# Mutating a minibinder against a bacterial GNAT family N-acetyltransferase

Target, a bacterial GNAT family N-acetyltransferase: MNRRPASCAQPAAPGSGPVAPGLRRPSTSTAETVLRPATEADVGAVTHCVTAAYEHYRARLGRMPAPMLQDYKEVIRRHEVFVALADQSLCGVVVLKRTEEGFLLDNVAVSPAAQGSGIGRRLLQLAEQRARAAGYDAIYLYTHEKMLENRALYARIGYEEFARRTERGLARVYLRKRLGPARLSPAC

Starting binder: MDLKKPKKIYEEMMKQLDPEYRKVYKELYEQLLENAGNPEEAEFYFEVMIALYEINQKEREEKKQ

Folding the sequences together gives this model.
């Protein structure tokens, strides 16, 4: 009997989808903040960052949020993953997936110590850039309907609800932000 | 940051929110207060508070139908 596959395959209830990254403390430094693709060498640090970012949900909900259960070695191998480093310390992660329904913002996590430093906003901007570069005119996500803070944050930055679905017992709100075509900007 | 306008809006909107929204709205206001020394961040929290209120009002109108 193998218990590990069942636990790894089951996303947690409330908190599925991205954690809202917009809450931050005043910035202490941005001198060496770097965004780059993840590599397999980052698996441990990515896992730690996601775990730290979602810990308050686990304690409050009594179950593991889905991002805390993912195999980040496989996620990094199969999908687009970017990391944010502040002073060479990994403090943010974004996971992007191409699905049958479009370009998915699967997970965005910022460590508690770096929240409020603008890193989450930069990761969300990178996600939009990647969607445009891949030829998509929209980026989408889903979150539990009771994640009211997430819904408000994404609404404020231009996401609009386009569907509600019950999936694996989870009441999900699907949000989409329309994007312009990729631009030839010298800065990017 | 001048907190008079956000405080007045907070008090007015809180009266109109459904119970499940009030807790989140209060938490956002607490973040606004903690960031009062950083106008850009305080304004961000204020804008998220407005968006939360608008979501609740839209859902209320949908329930009336």
């Amino acid at each position: 009997m193998n218990r590990r596959p069942a636990s790894c395959a089951q996303p947690a209830a409330p908190g599925s989808g991205p954690v809202a990254p917009g809450l931050r403390r005043p910035s202490t430094s941005t001198a060496e903040t770097v965004l780059r693709p993840a590599t397999e060498a980052d698996v441990g640090a990515v896992t730690h960052c996601v775990t730290a970012a979602y810990e308050h949900y686990r304690a409050r909900l009594g179950r593991m949020p889905a991002p805390m259960l993912q195999d980040y070695k496989e996620v990094i191998r199969r999908h687009e993953v970017f990391v944010a480093l502040a002073d060479q310390s990994l403090c943010g992660v974004v996971v992007l997936k191409r699905t049958e329904e479009g370009f998915l913002l699967d997970n965005v996590a910022v460590s508690p110590a770096a929240q409020g430093s603008g890193i989450g906003r930069r990761l969300l901007q990178l996600a939009e850039q990647r969607a445009r570069a891949a030829g998509y005119d929209a980026i989408y996500l889903y979150t539990h309907e009771k994640m009211l803070e997430n819904r408000a944050l994404y609404a404020r930055i231009g996401y609009e609800e386009f569907a509600r679905r019950t999936e694996r017992g989870l009441a999900r709100v699907y949000l989409r932000k329309r994007l312009g075509p990729a631009r030839l900007s010298p800065a990017c | 940051m001048d907190l008079k306008k956000p405080k007045k809006i907070y008090e007015e909107m809180m009266k109109q929110l459904d119970p499940e929204y009030r807790k989140v709205y209060k938490e956002l206001y607490e973040q606004l207060l903690e960031n009062a020394g950083n106008p850009e961040e305080a304004e961000f929290y204020f804008e998220v508070m407005i968006a939360l209120y608008e979501i609740n009002q839209k859902e209320r109108e949908e329930k009336k139908q």

All structures and binding outcomes here were predicted by computer, not measured.

## Step 1: V24Y, Y45A, V48M

In the starting binder, the first template, V24 touched target L148 and E149, V48 touched target A152 and L153, and Y45 had no stable contact.

In this model, the three mutations appeared to leave the binder far worse at binding. It could not be placed reliably on the target. The two enlarged side chains may have crowded the interface.

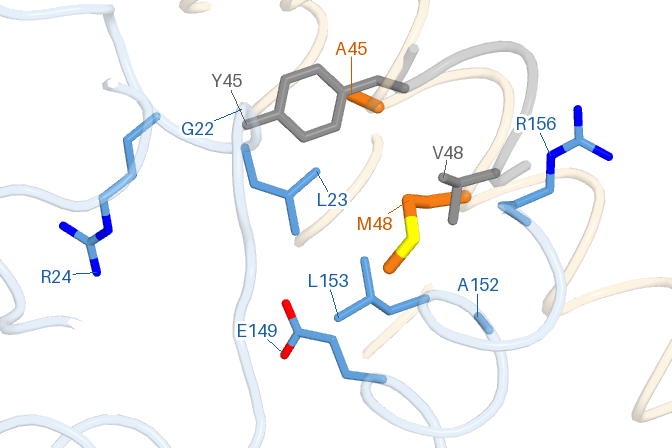
V48M and Y45A near target L23, A152 and L153, with old side chains gray, new ones orange and target residues blue. Only one of the repeated predictions is pictured each time, with dashes for its possible hydrogen bonds; a bond that most other predictions lack is treated as absent in the text.

## Step 2: N35Q, F44Y, I55W

Binder F44 rested on target L153, and I55 on target R151 and A152, while N35 had no regular partner.

What followed these mutations was a large predicted impairment, with no dependable binding mode. The added hydroxyl or the bulky indole may not have fitted, but neither was tested alone.

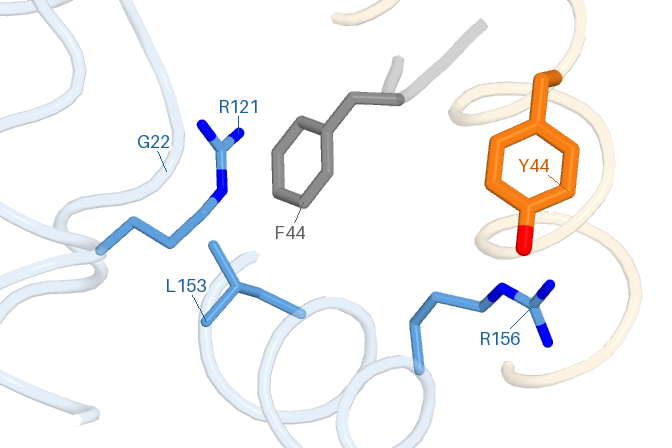
F44Y laid onto the template's pose, near target R121, L153 and R156.

## Step 3: V24Y

This step isolated one mutation, replacing the small binder valine beside target L148 and E149 with tyrosine.

Carrying V24Y, the binder formed a far weaker modelled interaction than the template, and its placement became uncertain. The site probably lacked room for a ring, and this mutation alone could have accounted for step 1.

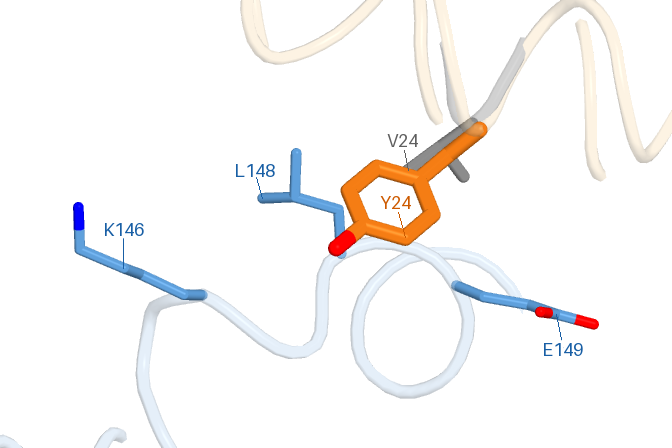
V24Y laid onto the template's pose, near target K146, L148 and E149.

## Step 4: Y45A

Binder Y45, which had no lasting target contact, was trimmed to alanine.

The model expected binding to hold, and the template was kept. A45 only grazed target L23, and the lost ring had apparently contributed little.

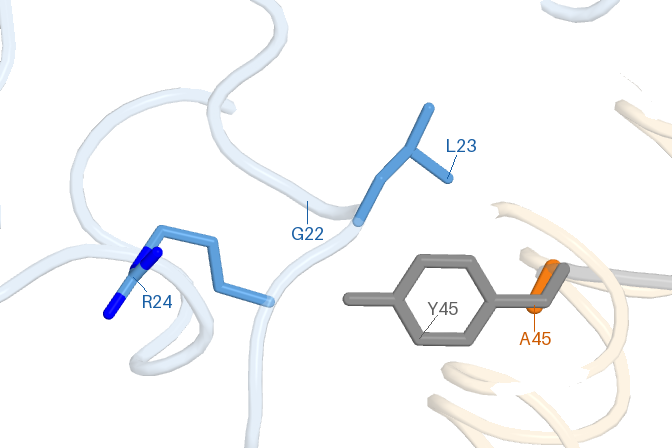
Y45A near target G22, L23 and R24.

## Step 5: V24E, L28N, E47D

Binder V24 lay against target L148 and E149, E47 made a salt bridge with target R156, and L28 had no consistent contact.

The variant was predicted to bind far more weakly than the template. No reliable complex emerged. One plausible cause was V24E, which put a negative charge beside a leucine and another glutamate.

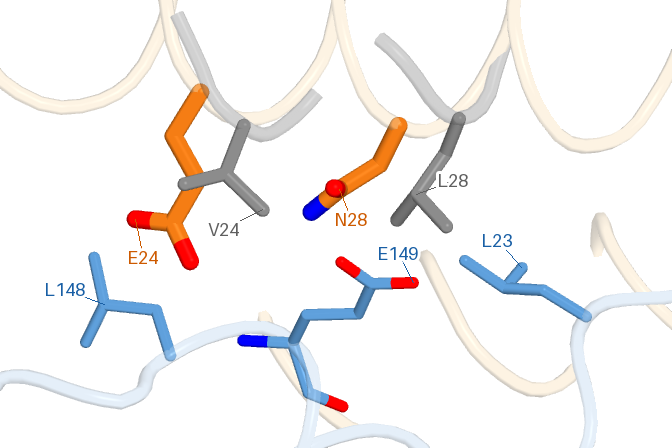
V24E and L28N laid onto the template's pose, near target L148 and E149.

## Step 6: L28V, E40Q, F44E

Of these binder residues, only F44 had a steady partner, target L153.

The mutations appeared to make the modelled binder worse at binding, and were dropped. The binder shifted, with E44 against target R156, V28 brushing target E149 and Q40 free. Binder E41 lost its salt bridge to target R121, and V48 left target A152 and L153. Losing the phenyl ring may have loosened the hydrophobic patch.

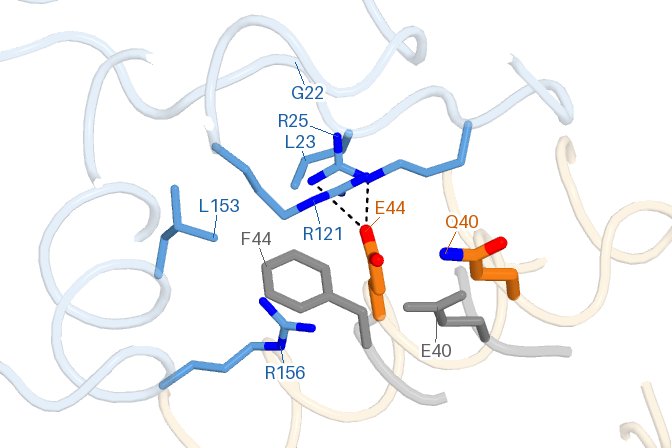
F44E and E40Q near target R121, L153 and R156.

## Step 7: E27Q, Y45D, E47D

Binder E27 sat near the like charge of target E149, E47 paired with target R156, and Y45 had no firm contact.

The predicted result was enhanced binding, and this variant became the template. Q27 had no stable partner, D45 skimmed target R24, and D47 kept the salt bridge. Binder Q31 now met target R24, and F44 reached target I157. Relief of charge repulsion was a likely contributor, though no mutation was isolated.

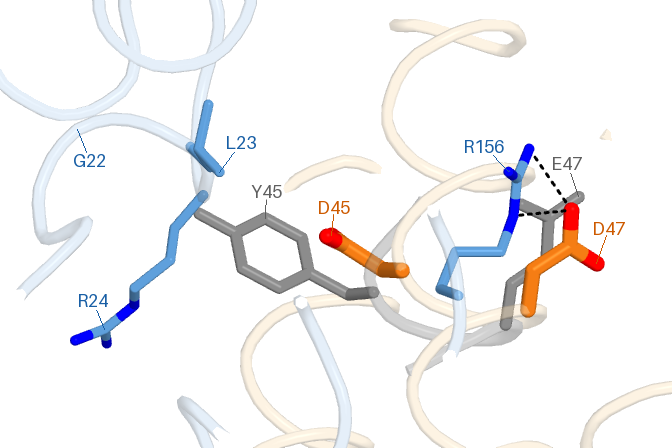
E47D and Y45D near target R24 and R156.

## Step 8: Y21H

Binder Y21, on helix 2, leaned on target L148 and was exchanged for histidine.

With Y21H, the computed interaction was far weaker than the template's. H21 still touched target L148 and hydrogen-bonded to the backbone of target K146, but the binder moved and its V24 lost L148. The smaller, more polar ring probably supported the packing less well, despite its new bond.

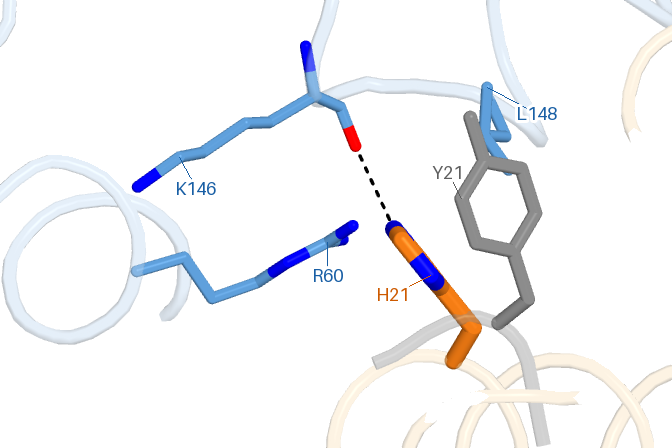
Y21H near target K146 and L148, with the old binder laid onto the new pose.

## Step 9: Y25L

Binder Y25, also on helix 2, had no persistent target contact.

For Y25L, the model expected binding to rise, and the mutation joined the template. L25 made no steady contact either, but binder E20 gained one with target L148. The benefit was presumably indirect, perhaps through how the helix settled.

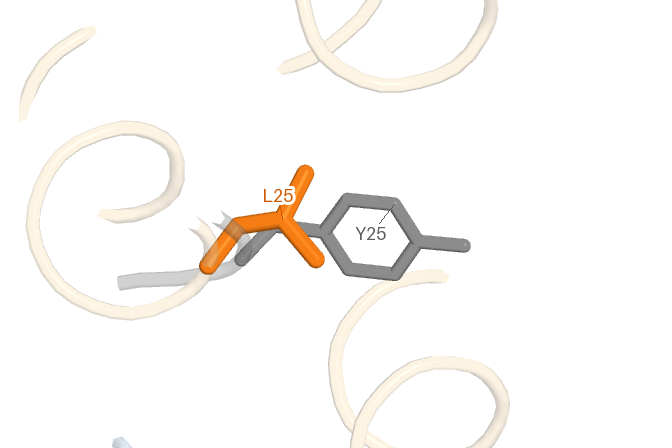
Y25L, with no target residue close enough to draw.

## Step 10: E41Q, F44D, D47N

Binder E41 touched target P26 and paired with R121. Binder F44 covered target R156 and I157, and D47 bridged to that same arginine.

This variant was expected to bind more weakly than the template. Q41 lay against target R24 and R25, hydrogen-bonding to the latter's backbone. D44 took over the salt bridge to target R156, which N47 still touched. These contacts apparently could not replace the ring and the two original charge pairs.

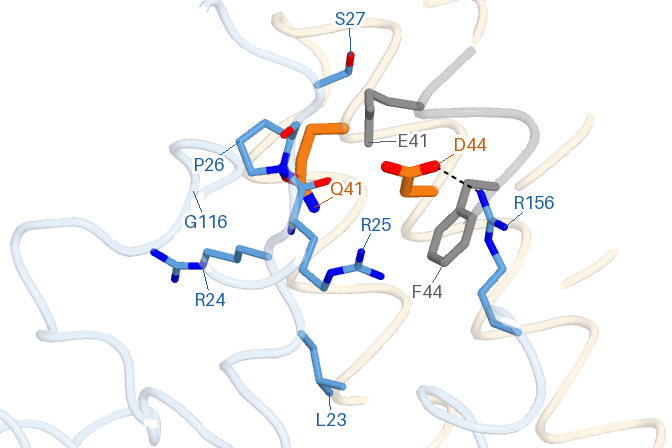
E41Q and F44D near target R24, R25 and R156.

## Step 11: V24E, Q31R, V48I

Binder V24 contacted target L148 and E149, Q31 contacted target R24, and V48 nestled among target A152, L153 and R156.

In the model, these mutations left a poorer binder, and were discarded. In a shifted pose, I48 kept the same partners and R31 formed a salt bridge with target E149. E24 still touched target L148 but sat near E149, where repulsion may have outweighed the gain.

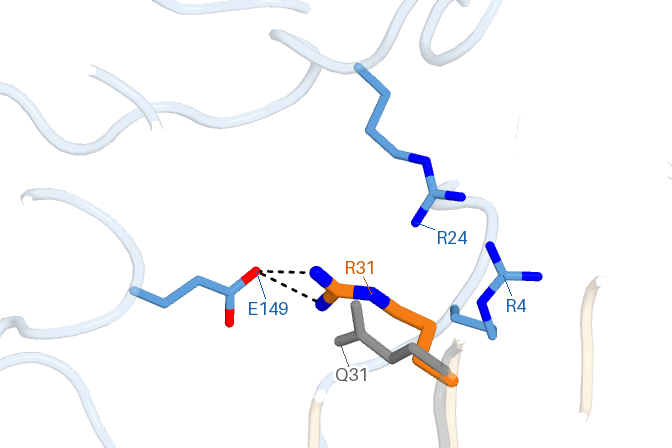
Q31R near target R24 and E149, with the old binder laid onto the new pose.

## Step 12: E20M, V48N, L52F

Binder E20 touched target L148, L52 touched target L148 and A152, and V48 touched target A152, L153 and R156.

A severe impairment of predicted binding followed, and the binder found no convincing position. A polar amide at 48 or a larger ring at 52 could each have disrupted the close packing around target A152.

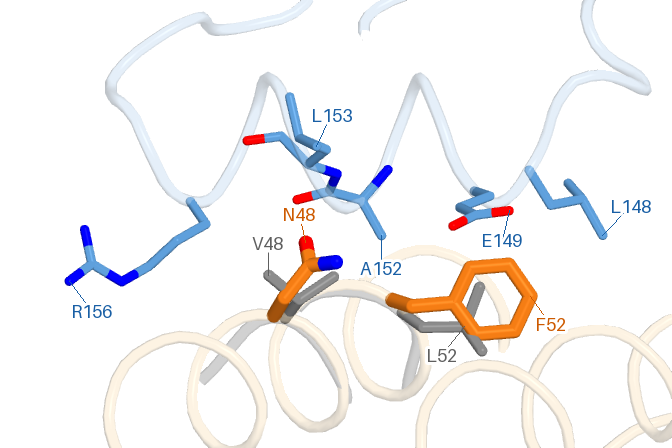
V48N and L52F laid onto the template's pose, near target L148, A152 and L153.

## Step 13: P6V, E54K, N56H

Binder P6 lay in helix 1, and E54 and N56 in helix 3, all without stable target contacts.

Carrying these mutations, the binder formed a stronger modelled interaction and became the template. The new residues had no steady partners either, but the pose shifted and binder N35 hydrogen-bonded to target R24. The contacts did not clearly explain the gain, though replacing proline may have steadied helix 1.

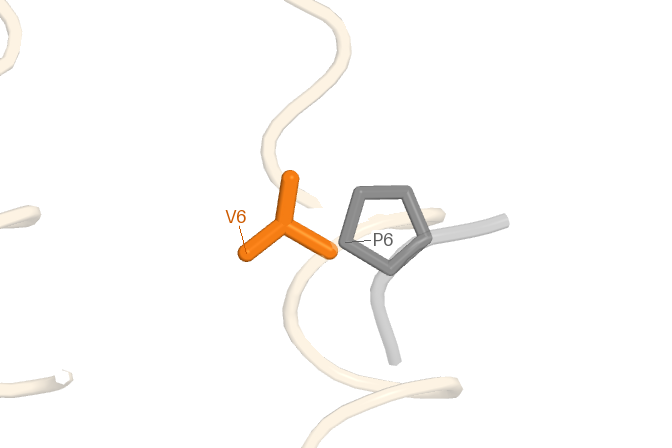
P6V, with no target residue near enough to show.

## Step 14: Y21V, E41R, F44E

Binder Y21 rested on target L148, E41 paired with target R121, and F44 lay across target R121, R156 and I157.

The model expected binding to fall sharply. V21 scarcely reached target L148, R41 faced the like charge of target R24, and E44 contacted target R24, R25 and R156. The displaced binder gained a salt bridge from D45 to target R24, but lost its E20 and N35 contacts and brought E59 near target E161. Lost aromatic packing and new repulsions probably both mattered.

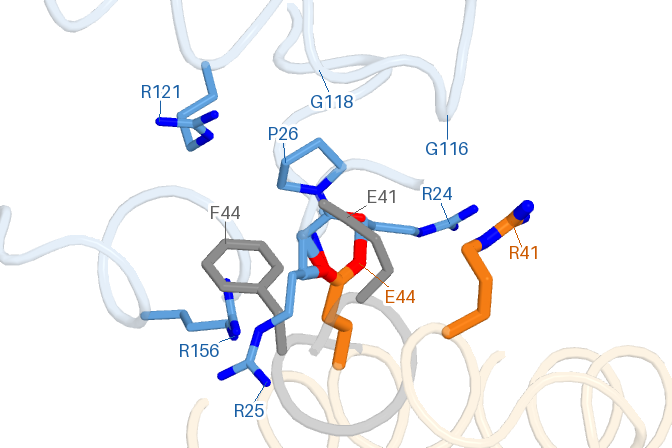
F44E and E41R near target R24, R25, R121 and R156.

## Step 15: D45Y

Binder D45, without a regular partner in this template, was returned to tyrosine.

The variant was predicted to bind on par with the template, so D45 stayed. Y45 grazed target R24, and the binder shifted, losing its N35 hydrogen bond. Neither position 45 nor that bond seemed important.

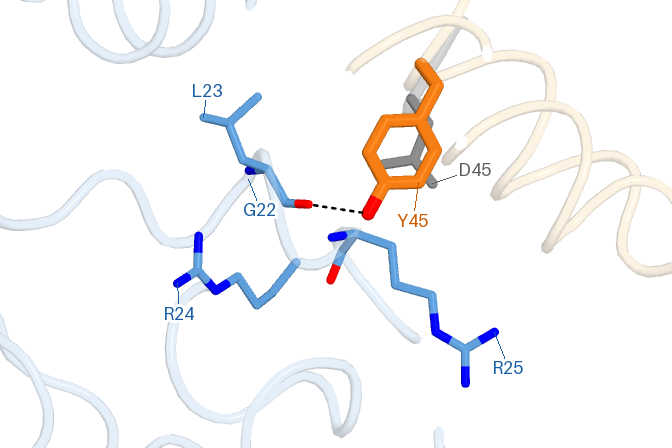
D45Y near target L23, R24 and R25.

## Step 16: Q31D, E34K, L52A

Binder Q31 no longer had a stable contact, E34 brushed target R24, and L52 sat against target L148 and A152.

In this model, the mutations left binding no better or worse, and were not kept. D31 stayed free, K34 skimmed target Q115, and A52 retained only target L148. As the binder moved, its I55 and H56 replaced E20 and V24 on that leucine, Y21 reached target K146, and N35 lost its bond. Repacking may have offset the losses.

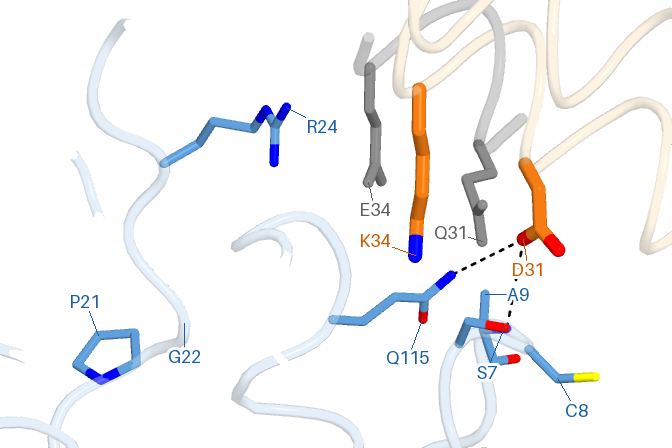
Q31D and E34K near target R24 and Q115.

## The resulting design

The best design came from step 13 and carried P6V, Y25L, E27Q, Y45D, E47D, E54K and N56H. Its predicted binding was far better than that of the starting binder.

Final sequence: MDLKKVKKIYEEMMKQLDPEYRKVLKQLYEQLLENAGNPEEAEFDFDVMIALYKIHQKEREEKKQ

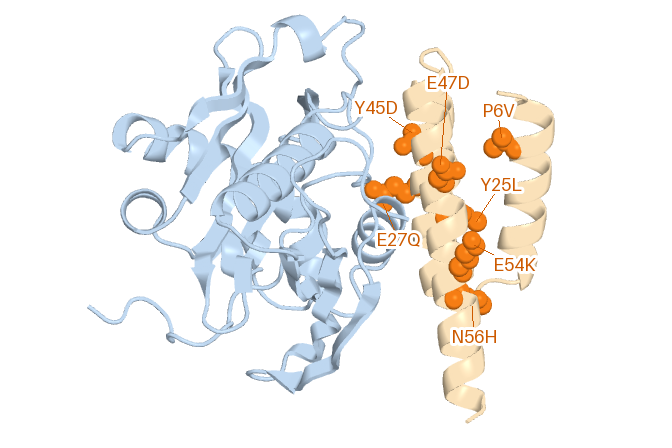
The final complex, with the target pale blue, the binder pale orange and side chains that differ from the start as orange spheres.

## What the target wanted from a binder

The predictions favored hydrophobic packing along the target's helical surface at L148, A152, L153 and I157. On binder helix 2, that meant tyrosine at 21 and a compact valine at 24. On helix 3, it meant phenylalanine at 44 and aliphatic side chains at 48, 51, 52 and 55, although this evidence came from contacts and combined mutations. Position 52 tolerated alanine in one combination, and 45 was permissive.

Around this patch, the favored design set acidic binder residues against target arginines: E41 with R121, D47 with R156, and E59 with R151 and R164. It also had a neutral residue at 27, and benefited from mutations outside the direct contacts.

The predictions argued against bulk at binder position 24, histidine at 21, negative charge near target E149, and combinations that made 44 or 48 polar or removed the acid at 41, even when new hydrogen bonds or salt bridges appeared.